The target is an SCP2 domain-containing protein, and the binder is a nanobody (VHH).

Target sequence: MATIEECRAALEKLSDNMQHAEGDVRTAAALDRSVSCHITDLDVTFAGRLQGGRIHVHDTIQGPPSEKAQIRLAMTGDDLVALVGGELHFAKAWGSGRVKLHAGVRDLLVLRKLL

Starting nanobody: QVQLVESGGGLVQPGGSLRLSCVDSRSTSIILMMNWYRQAPGKERELVAALVGDDRRDYADSVKGRFTISRDNAKNTVYLQMRDLKPEDTAVYYCNLWIAGRGPDDPWGQGTQVTVSS

Structure prediction before any mutation:
Amino acid sequence: MATIEECRAALEKLSDNMQHAEGDVRTAAALDRSVSCHITDLDVTFAGRLQGGRIHVHDTIQGPPSEKAQIRLAMTGDDLVALVGGELHFAKAWGSGRVKLHAGVRDLLVLRKLL
Amino acid sequence: QVQLVESGGGLVQPGGSLRLSCVDSRSTSIILMMNWYRQAPGKERELVAALVGDDRRDYADSVKGRFTISRDNAKNTVYLQMRDLKPEDTAVYYCNLWIAGRGPDDPWGQGTQVTVSS
Repeated sequence: MATIEECRAALEKLSDNMQHAEGDVRTAAALDRSVSCHITDLDVTFAGRLQGGRIHVHDTIQGPPSEKAQIRLAMTGDDLVALVGGELHFAKAWGSGRVKLHAGVRDLLVLRKLL
Repeated sequence: QVQLVESGGGLVQPGGSLRLSCVDSRSTSIILMMNWYRQAPGKERELVAALVGDDRRDYADSVKGRFTISRDNAKNTVYLQMRDLKPEDTAVYYCNLWIAGRGPDDPWGQGTQVTVSS
């Protein structure tokens, strides 16, 4: 089971990976959204902001998200680590229900290009 | 090979109705999101309607209340029901699917022409 510190490191790596993603970097840079990632097995929420293709975590909250972020993710800590390590493909994980994602329709079209 | 086939377009008078269909030949794939776009001559392709999963629908303001996106899972088909059509709806209509395990670069289909004219 991944630790809180491993999950925090994984989010930093995800942010780095997004900066090197193929696709339309201008489109990614245009998003400015609040984000949350609920780590379901640790019951911890990382809250932050997606801006300029980077994820800036500004809070770590015990339990589920306290505020409704514009982009909301939920997954286990092991799945977060697997996603950023390239062992788990995001679209497959979302389609199978391993990862929960809620975002606006136009944001989903942008996020598709990053993932 | 992957193919999306749009159909159901045609020539109609203002106020008329059409139902567009989009068929994906791959019957076992999980479809995360279904979209209809349109492109009028000399204009950029614009999103008209989207269906996320089975239950969340979104529409361009210009078509709200007139267009309805839906799917038939048994036939692996996505529909766009268009009512109260206006001349400004004249365009080639394209469907686009976000399918689990596939990248964002899937080619567009041929589209289906909708012409609204007296």

Residues are numbered sequentially along each chain, not by an antibody scheme. The site is largely helical, with hydrophobic target residues such as Trp94, Val105, Leu108 and Leu109 alongside the positively charged Lys92, Arg106 and Arg112.

All structures and binding effects described here are predicted by computer, not measured in a laboratory. Each mutant is made from the template, the best design so far, and compared with it.

## Mutant 1: R102E

Arg102 in the binder's CDR3 has no steady contact with the target. What does reversing its charge with R102E do?

The modelled interface improves, and R102E enters the template. Glu102 forms a salt bridge with target Lys92, so charge complementarity is the likely reason. Among other shifts, binder Asp58 gains a salt bridge with target Arg106, while binder Gly103 and Pro104 lose contacts with target Arg112.

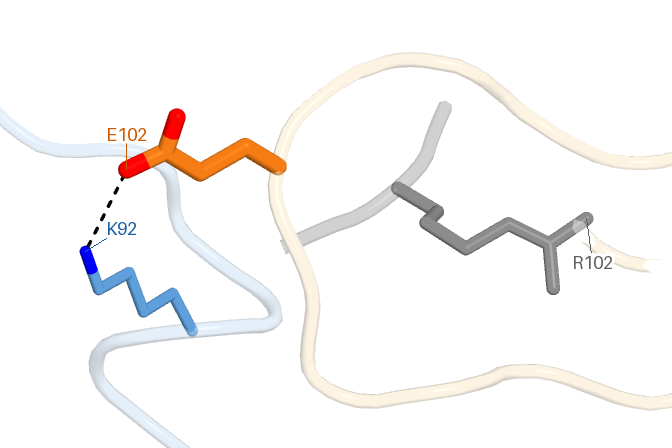
R102E near target Lys92, with the old binder laid onto the new pose, the old side chain gray, the new one orange and the target blue. In every panel, a dashed line is a polar contact in that particular model; the discussion ignores those that don't recur across predictions.

## Mutant 2: I30F and V52T

Ile30 in CDR1 rests on target Gly95, and Val52 in CDR2 lies against target Val105 and Leu108. How do I30F and V52T fare together?

The pair comes out behind in the prediction. Phe30 only grazes Gly95, and Thr52 keeps Val105 but loses Leu108. A polar hydroxyl may suit this hydrophobic patch poorly, though either substitution could be responsible.

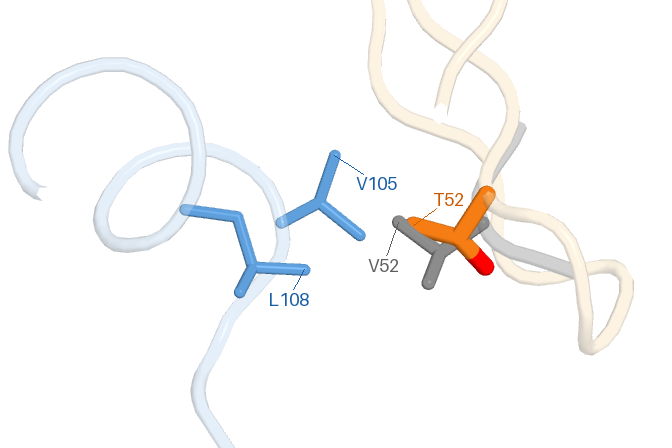
V52T beside target Val105 and Leu108.

## Mutant 3: R56K

Arg56 in CDR2 hydrogen-bonds to the backbone of target Ala103 and leans on target Val105. What follows from R56K, which keeps the charge?

It is predicted to weaken binding. Lys56 retains the hydrogen bond but not the Val105 contact, perhaps because it lacks arginine's broad, flat end. A backbone hydrogen bond from binder Tyr59 to target Arg106 also disappears.

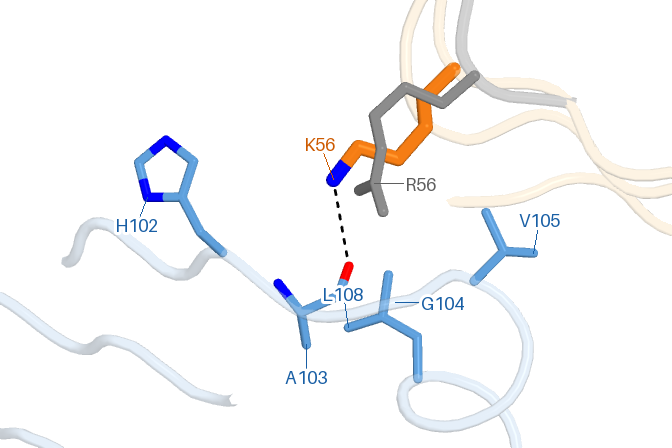
R56K with target Ala103, Val105 and their neighbors.

## Mutant 4: D106N

Asp106 in CDR3 makes a salt bridge with target Arg112. How does the similarly shaped amide of D106N compare?

The modelled interface deteriorates. Asn106 hardly reaches Arg112, which suggests that the negative charge holds this pair together.

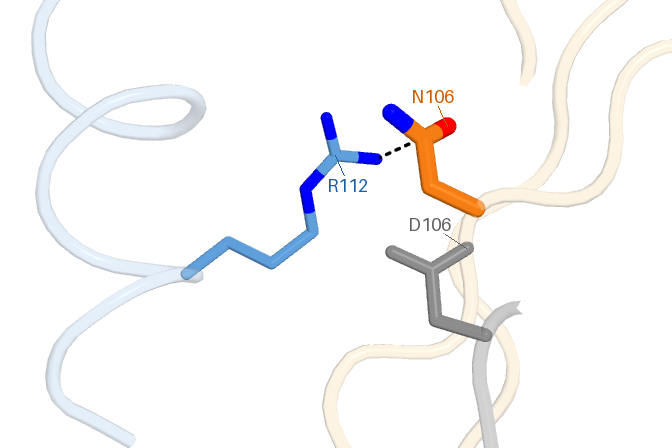
D106N beside target Arg112.

## Mutant 5: A100I

Ala100 in CDR3 brushes target Ala91, Lys92 and Gly95. What happens when A100I enlarges it?

This substitution is predicted to be harmful. Ile100 settles against Ala91 and Lys92, and some contacts appear elsewhere. However, binder Val52 and Arg56 leave target Val105, and binder Asp58 loses its salt bridge. The added bulk may shift the nanobody at CDR2's expense.

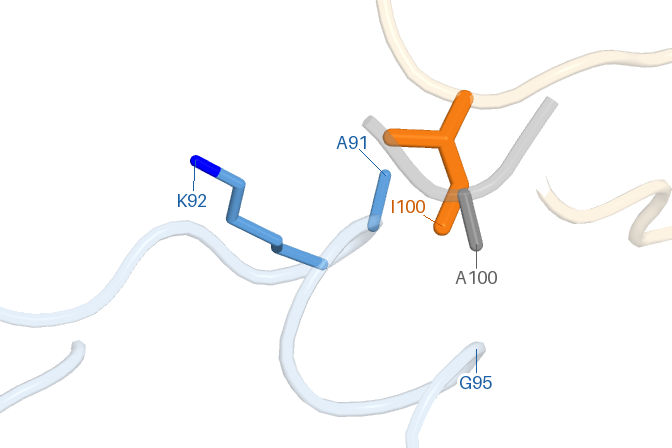
A100I with target Ala91, Lys92 and Gly95.

## Mutant 6: I30L

Binder Ile30 sits against target Gly95. Does moving its side-chain branch with I30L matter?

The mutant comes out behind in the prediction. Leu30 still covers Gly95, so the local contact does not explain the result, although binder Arg56 slips off target Val105.

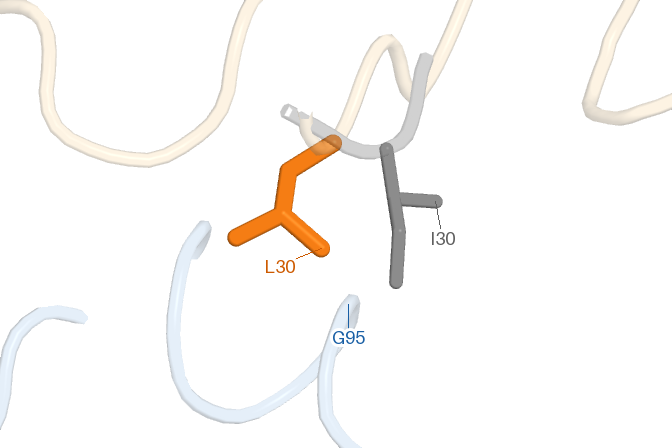
I30L beside target Gly95.

## Mutant 7: A100L

Binder Ala100 makes only light contact with target Ala91, Lys92 and Gly95. How does A100L fare?

The modelled interface deteriorates sharply. Like isoleucine, Leu100 presses on Ala91 and Lys92 while the same CDR2 contacts are lost. Both results suggest that this position needs a small residue, though the contacts do not show why leucine costs more.

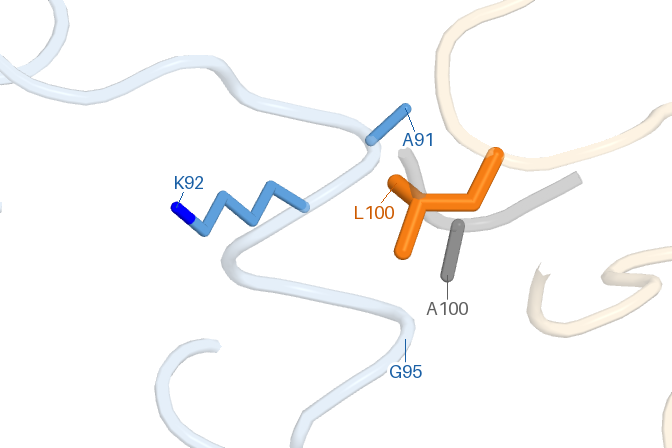
A100L with target Ala91, Lys92 and Gly95.

## Mutant 8: I99L

Ile99 in CDR3 scarcely meets target Ala91. What is the effect of I99L?

It is predicted to be harmless but brings no gain, so the template stays. Leu99 is just as peripheral, which probably explains the tolerance, even though binder Ile30 loses its contact with target Gly95.

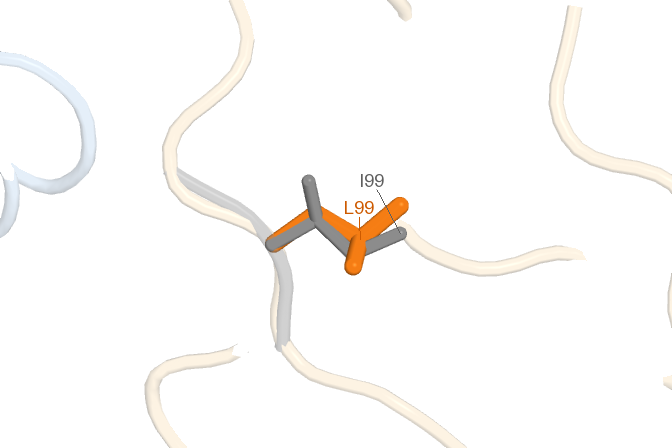
I99L, with no target residue close enough to draw.

## Mutant 9: L32Y

Leu32 in CDR1 nestles against target Ala91 and Trp94. What does the aromatic ring of L32Y bring?

The substitution is predicted to weaken binding greatly. The mutant cannot be placed reliably on the target, so its contacts are unknown. Tyrosine may be too large for the space leucine fills.

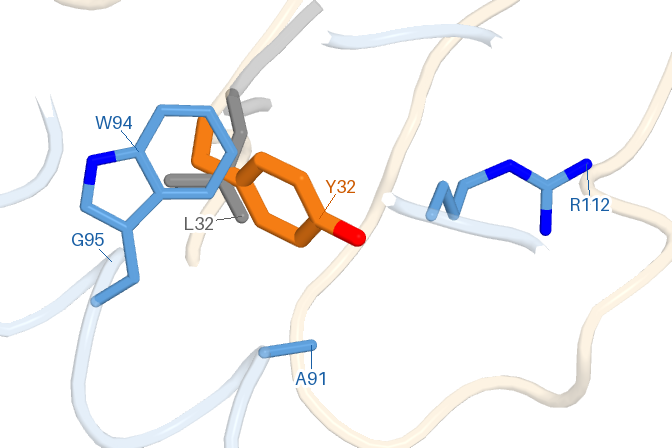
L32Y with target Ala91, Trp94, Gly95 and Arg112.

## Mutant 10: W98E

Trp98 in CDR3 contacts target Phe90, Ala91, Trp94, Leu108 and Arg112. What happens when W98E puts an acid near that arginine?

The mutant falls far behind in the prediction, and no trustworthy pose emerges. A small, charged side chain probably cannot replace the broad nonpolar surface of the indole ring.

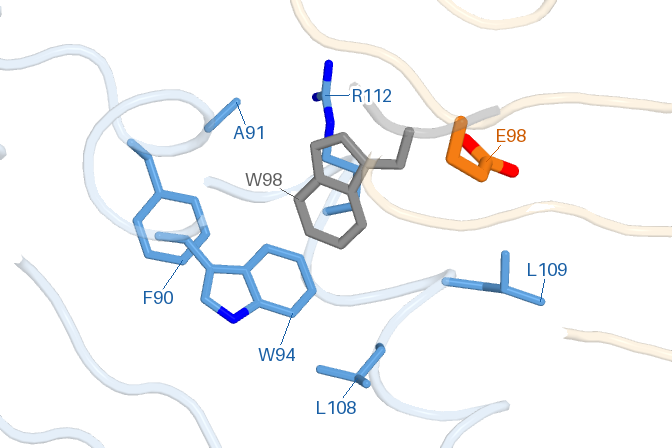
W98E among target Phe90, Ala91, Trp94, Leu108, Leu109 and Arg112.

## Mutant 11: R56G

Binder Arg56 reaches target Val105 and the backbone of target Ala103. What comes of removing its side chain with R56G?

Weaker binding is predicted. Gly56 loses the hydrogen bond and only skims Val105. Since lysine also falls short, arginine's value seems to lie in supplying packing as well as a hydrogen bond.

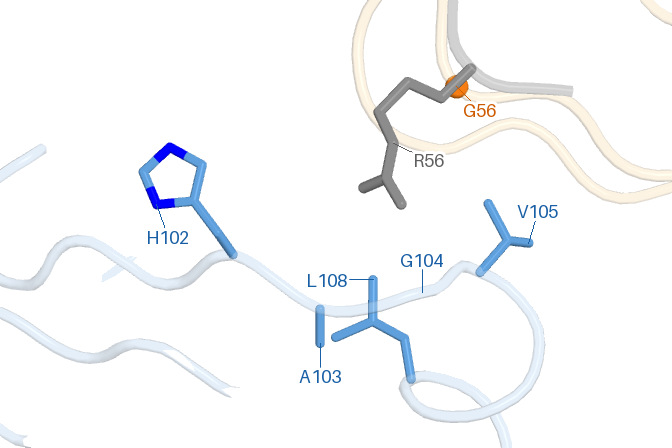
R56G with target Ala103, Val105 and their neighbors.

## Mutant 12: G101S

Gly101 in CDR3 lightly touches target His89, Ala91 and Lys92. How does the design respond to G101S?

The substitution is predicted to be helpful and joins R102E in the template. Ser101 makes a backbone hydrogen bond to His89, and binder Glu102 now also packs against Lys92. Serine is less flexible than glycine and may steady the loop in a suitable shape.

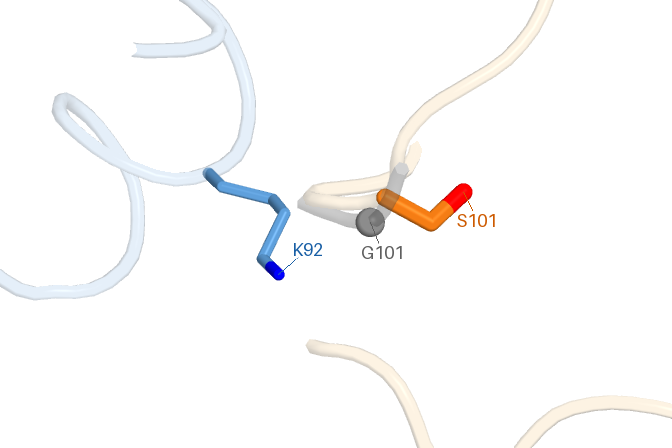
G101S near target Lys92.

## Mutant 13: D105E

Asp105 in CDR3 just reaches target Arg112. What does the longer acid of D105E change?

The prediction is about level, and the template keeps aspartate. Glu105 lies along Arg112 and forms a salt bridge with it, but binder Trp98 loses contact with target Ala91. The gain and loss may cancel.

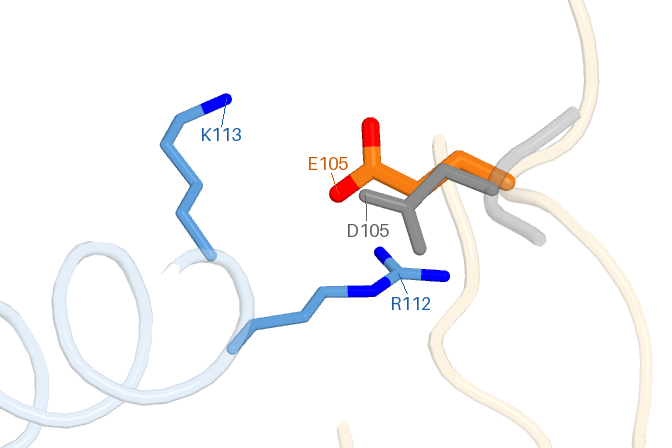
D105E with target Arg112 and Lys113.

## Mutant 14: R56L and W98E

Binder Arg56 engages target Ala103 and Val105, while binder Trp98 sits among target Phe90, Trp94, Leu108 and their neighbors. What results from combining R56L with W98E?

Together they are predicted to be very harmful, leaving the pose uncertain. W98E alone is enough for a loss this large, so leucine's own effect cannot be judged.

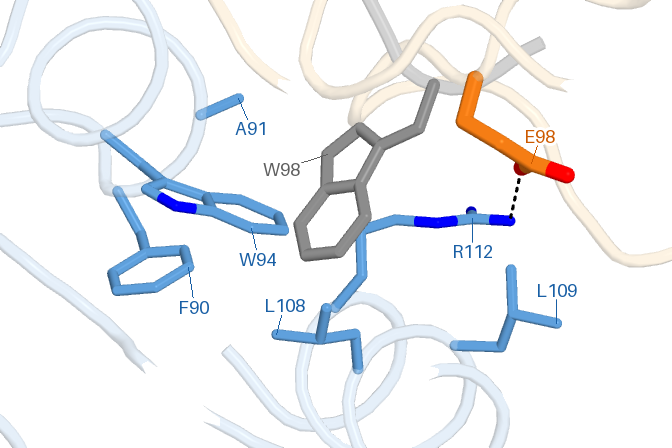
W98E in the double mutant, with target residues including Phe90, Trp94 and Leu108.

## Mutant 15: D105R

Binder Asp105 has only a glancing contact with target Arg112. Does reversing the charge with D105R make a difference?

Predicted binding is essentially unchanged, and the template stays. Arg105 finds no lasting partner on the target. With either charge tolerated, this position probably contributes little.

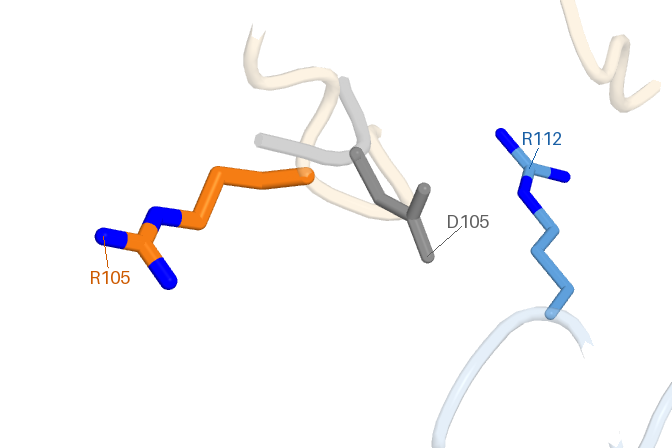
D105R near target Arg112.

## Mutant 16: V52Y

Binder Val52 fits against target Val105 and Leu108. How does the larger side chain of V52Y fare?

The modelled interface deteriorates severely, with no dependable pose to inspect. Crowding is a plausible cause, since a rigid phenol ring needs much more room than valine.

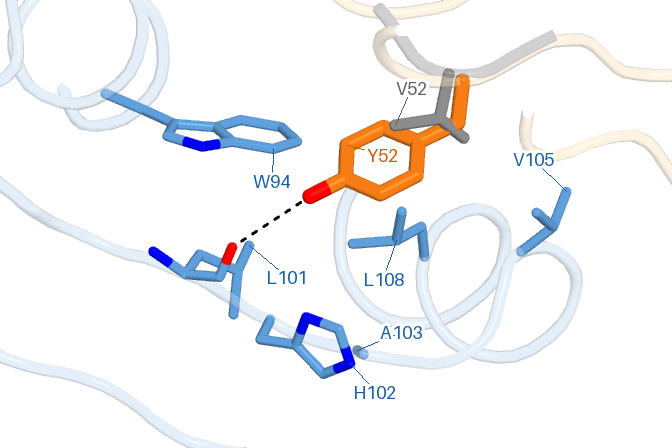
V52Y with target residues including Trp94, Val105 and Leu108.

## Mutant 17: W98E

Binder Trp98 still contacts target Phe90, Ala91, Trp94, Leu108 and Arg112. What does W98E alone do now that the template carries G101S?

Again it comes out far behind in the prediction. Glu98 forms a salt bridge with target Lys113, but the ring's packing is gone, as are the hydrogen bonds from binder Asn96 and Leu97 to target Arg112. The new charge pair apparently cannot repay those losses.

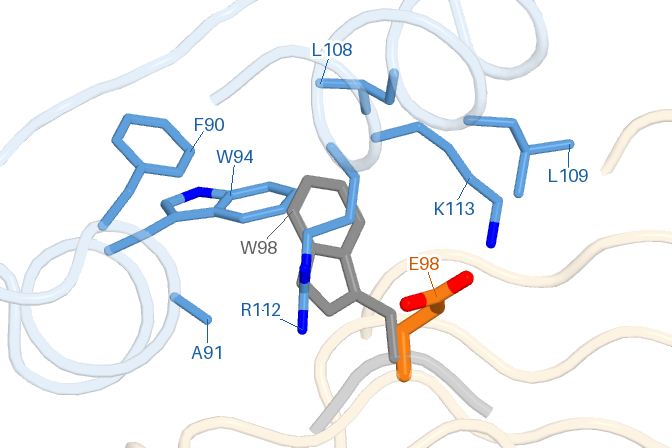
W98E with target residues including Trp94, Arg112 and Lys113.

## Mutant 18: G53W and D55G

Neither Gly53 nor Asp55 in CDR2 contacts the target consistently. What do G53W and D55G do together?

They are predicted to strengthen binding, and both enter the template. Trp53 lies against target Trp94 and Gly95, Gly55 has no steady partner, and binder framework residue Leu47 regains contact with target Arg106. The indole plausibly covers surface left open by Gly95's lack of a side chain, but neither substitution is tested alone.

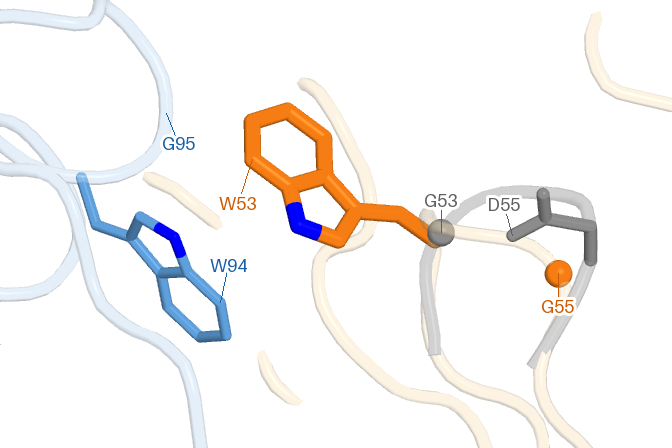
G53W and D55G with target Trp94 and Gly95.

## Mutant 19: I99L

Binder Ile99 remains in faint contact with target Ala91. How does I99L behave in the new template?

Once more it is predicted to be neutral and is not kept. Leu99 only brushes Ala91, so the target probably has little means of distinguishing the two isomers.

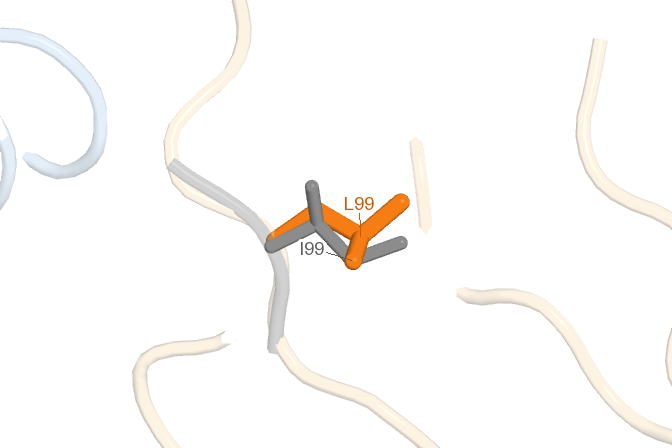
I99L in the new template, with no target residue near enough to show.

## What the predictions favor

The best design is mutant 18, which carries G53W, D55G, G101S and R102E. It comes out far ahead of the starting nanobody in the prediction, with a confidently modelled interface.

Final nanobody: QVQLVESGGGLVQPGGSLRLSCVDSRSTSIILMMNWYRQAPGKERELVAALVWDGRRDYADSVKGRFTISRDNAKNTVYLQMRDLKPEDTAVYYCNLWIASEGPDDPWGQGTQVTVSS

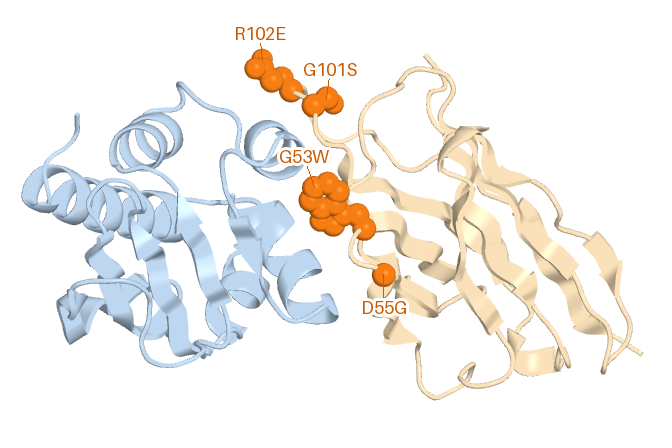
The final complex, with the target pale blue, the binder pale orange and side chains that differ from the start as orange spheres.

The predictions favor a hydrophobic center, with the binder's large aromatic Trp98 and aliphatic Leu32 against target Ala91 and Trp94. Binder Met33, Leu47 and a compact Val52 cover the patch formed by target Val105, Leu108 and Leu109. Binder Trp53, introduced together with Gly55, extends the packing over target Trp94 and Gly95.

Around this center, they favor acids at binder positions 58, 102 and 106, near target Arg106, Lys92 and Arg112 respectively. Arginine suits binder position 56, serine 101 and isoleucine 30, while binder Asn96 and Leu97 supply hydrogen bonds to target Arg112. Binder positions 99 and 105 tolerate the substitutions tried.

The changes to avoid in the binder, on these predictions, are tyrosine at 32 or 52, bulky aliphatic residues at 100, shortening Arg56, neutralizing Asp106 and trading the ring of Trp98 for an acid.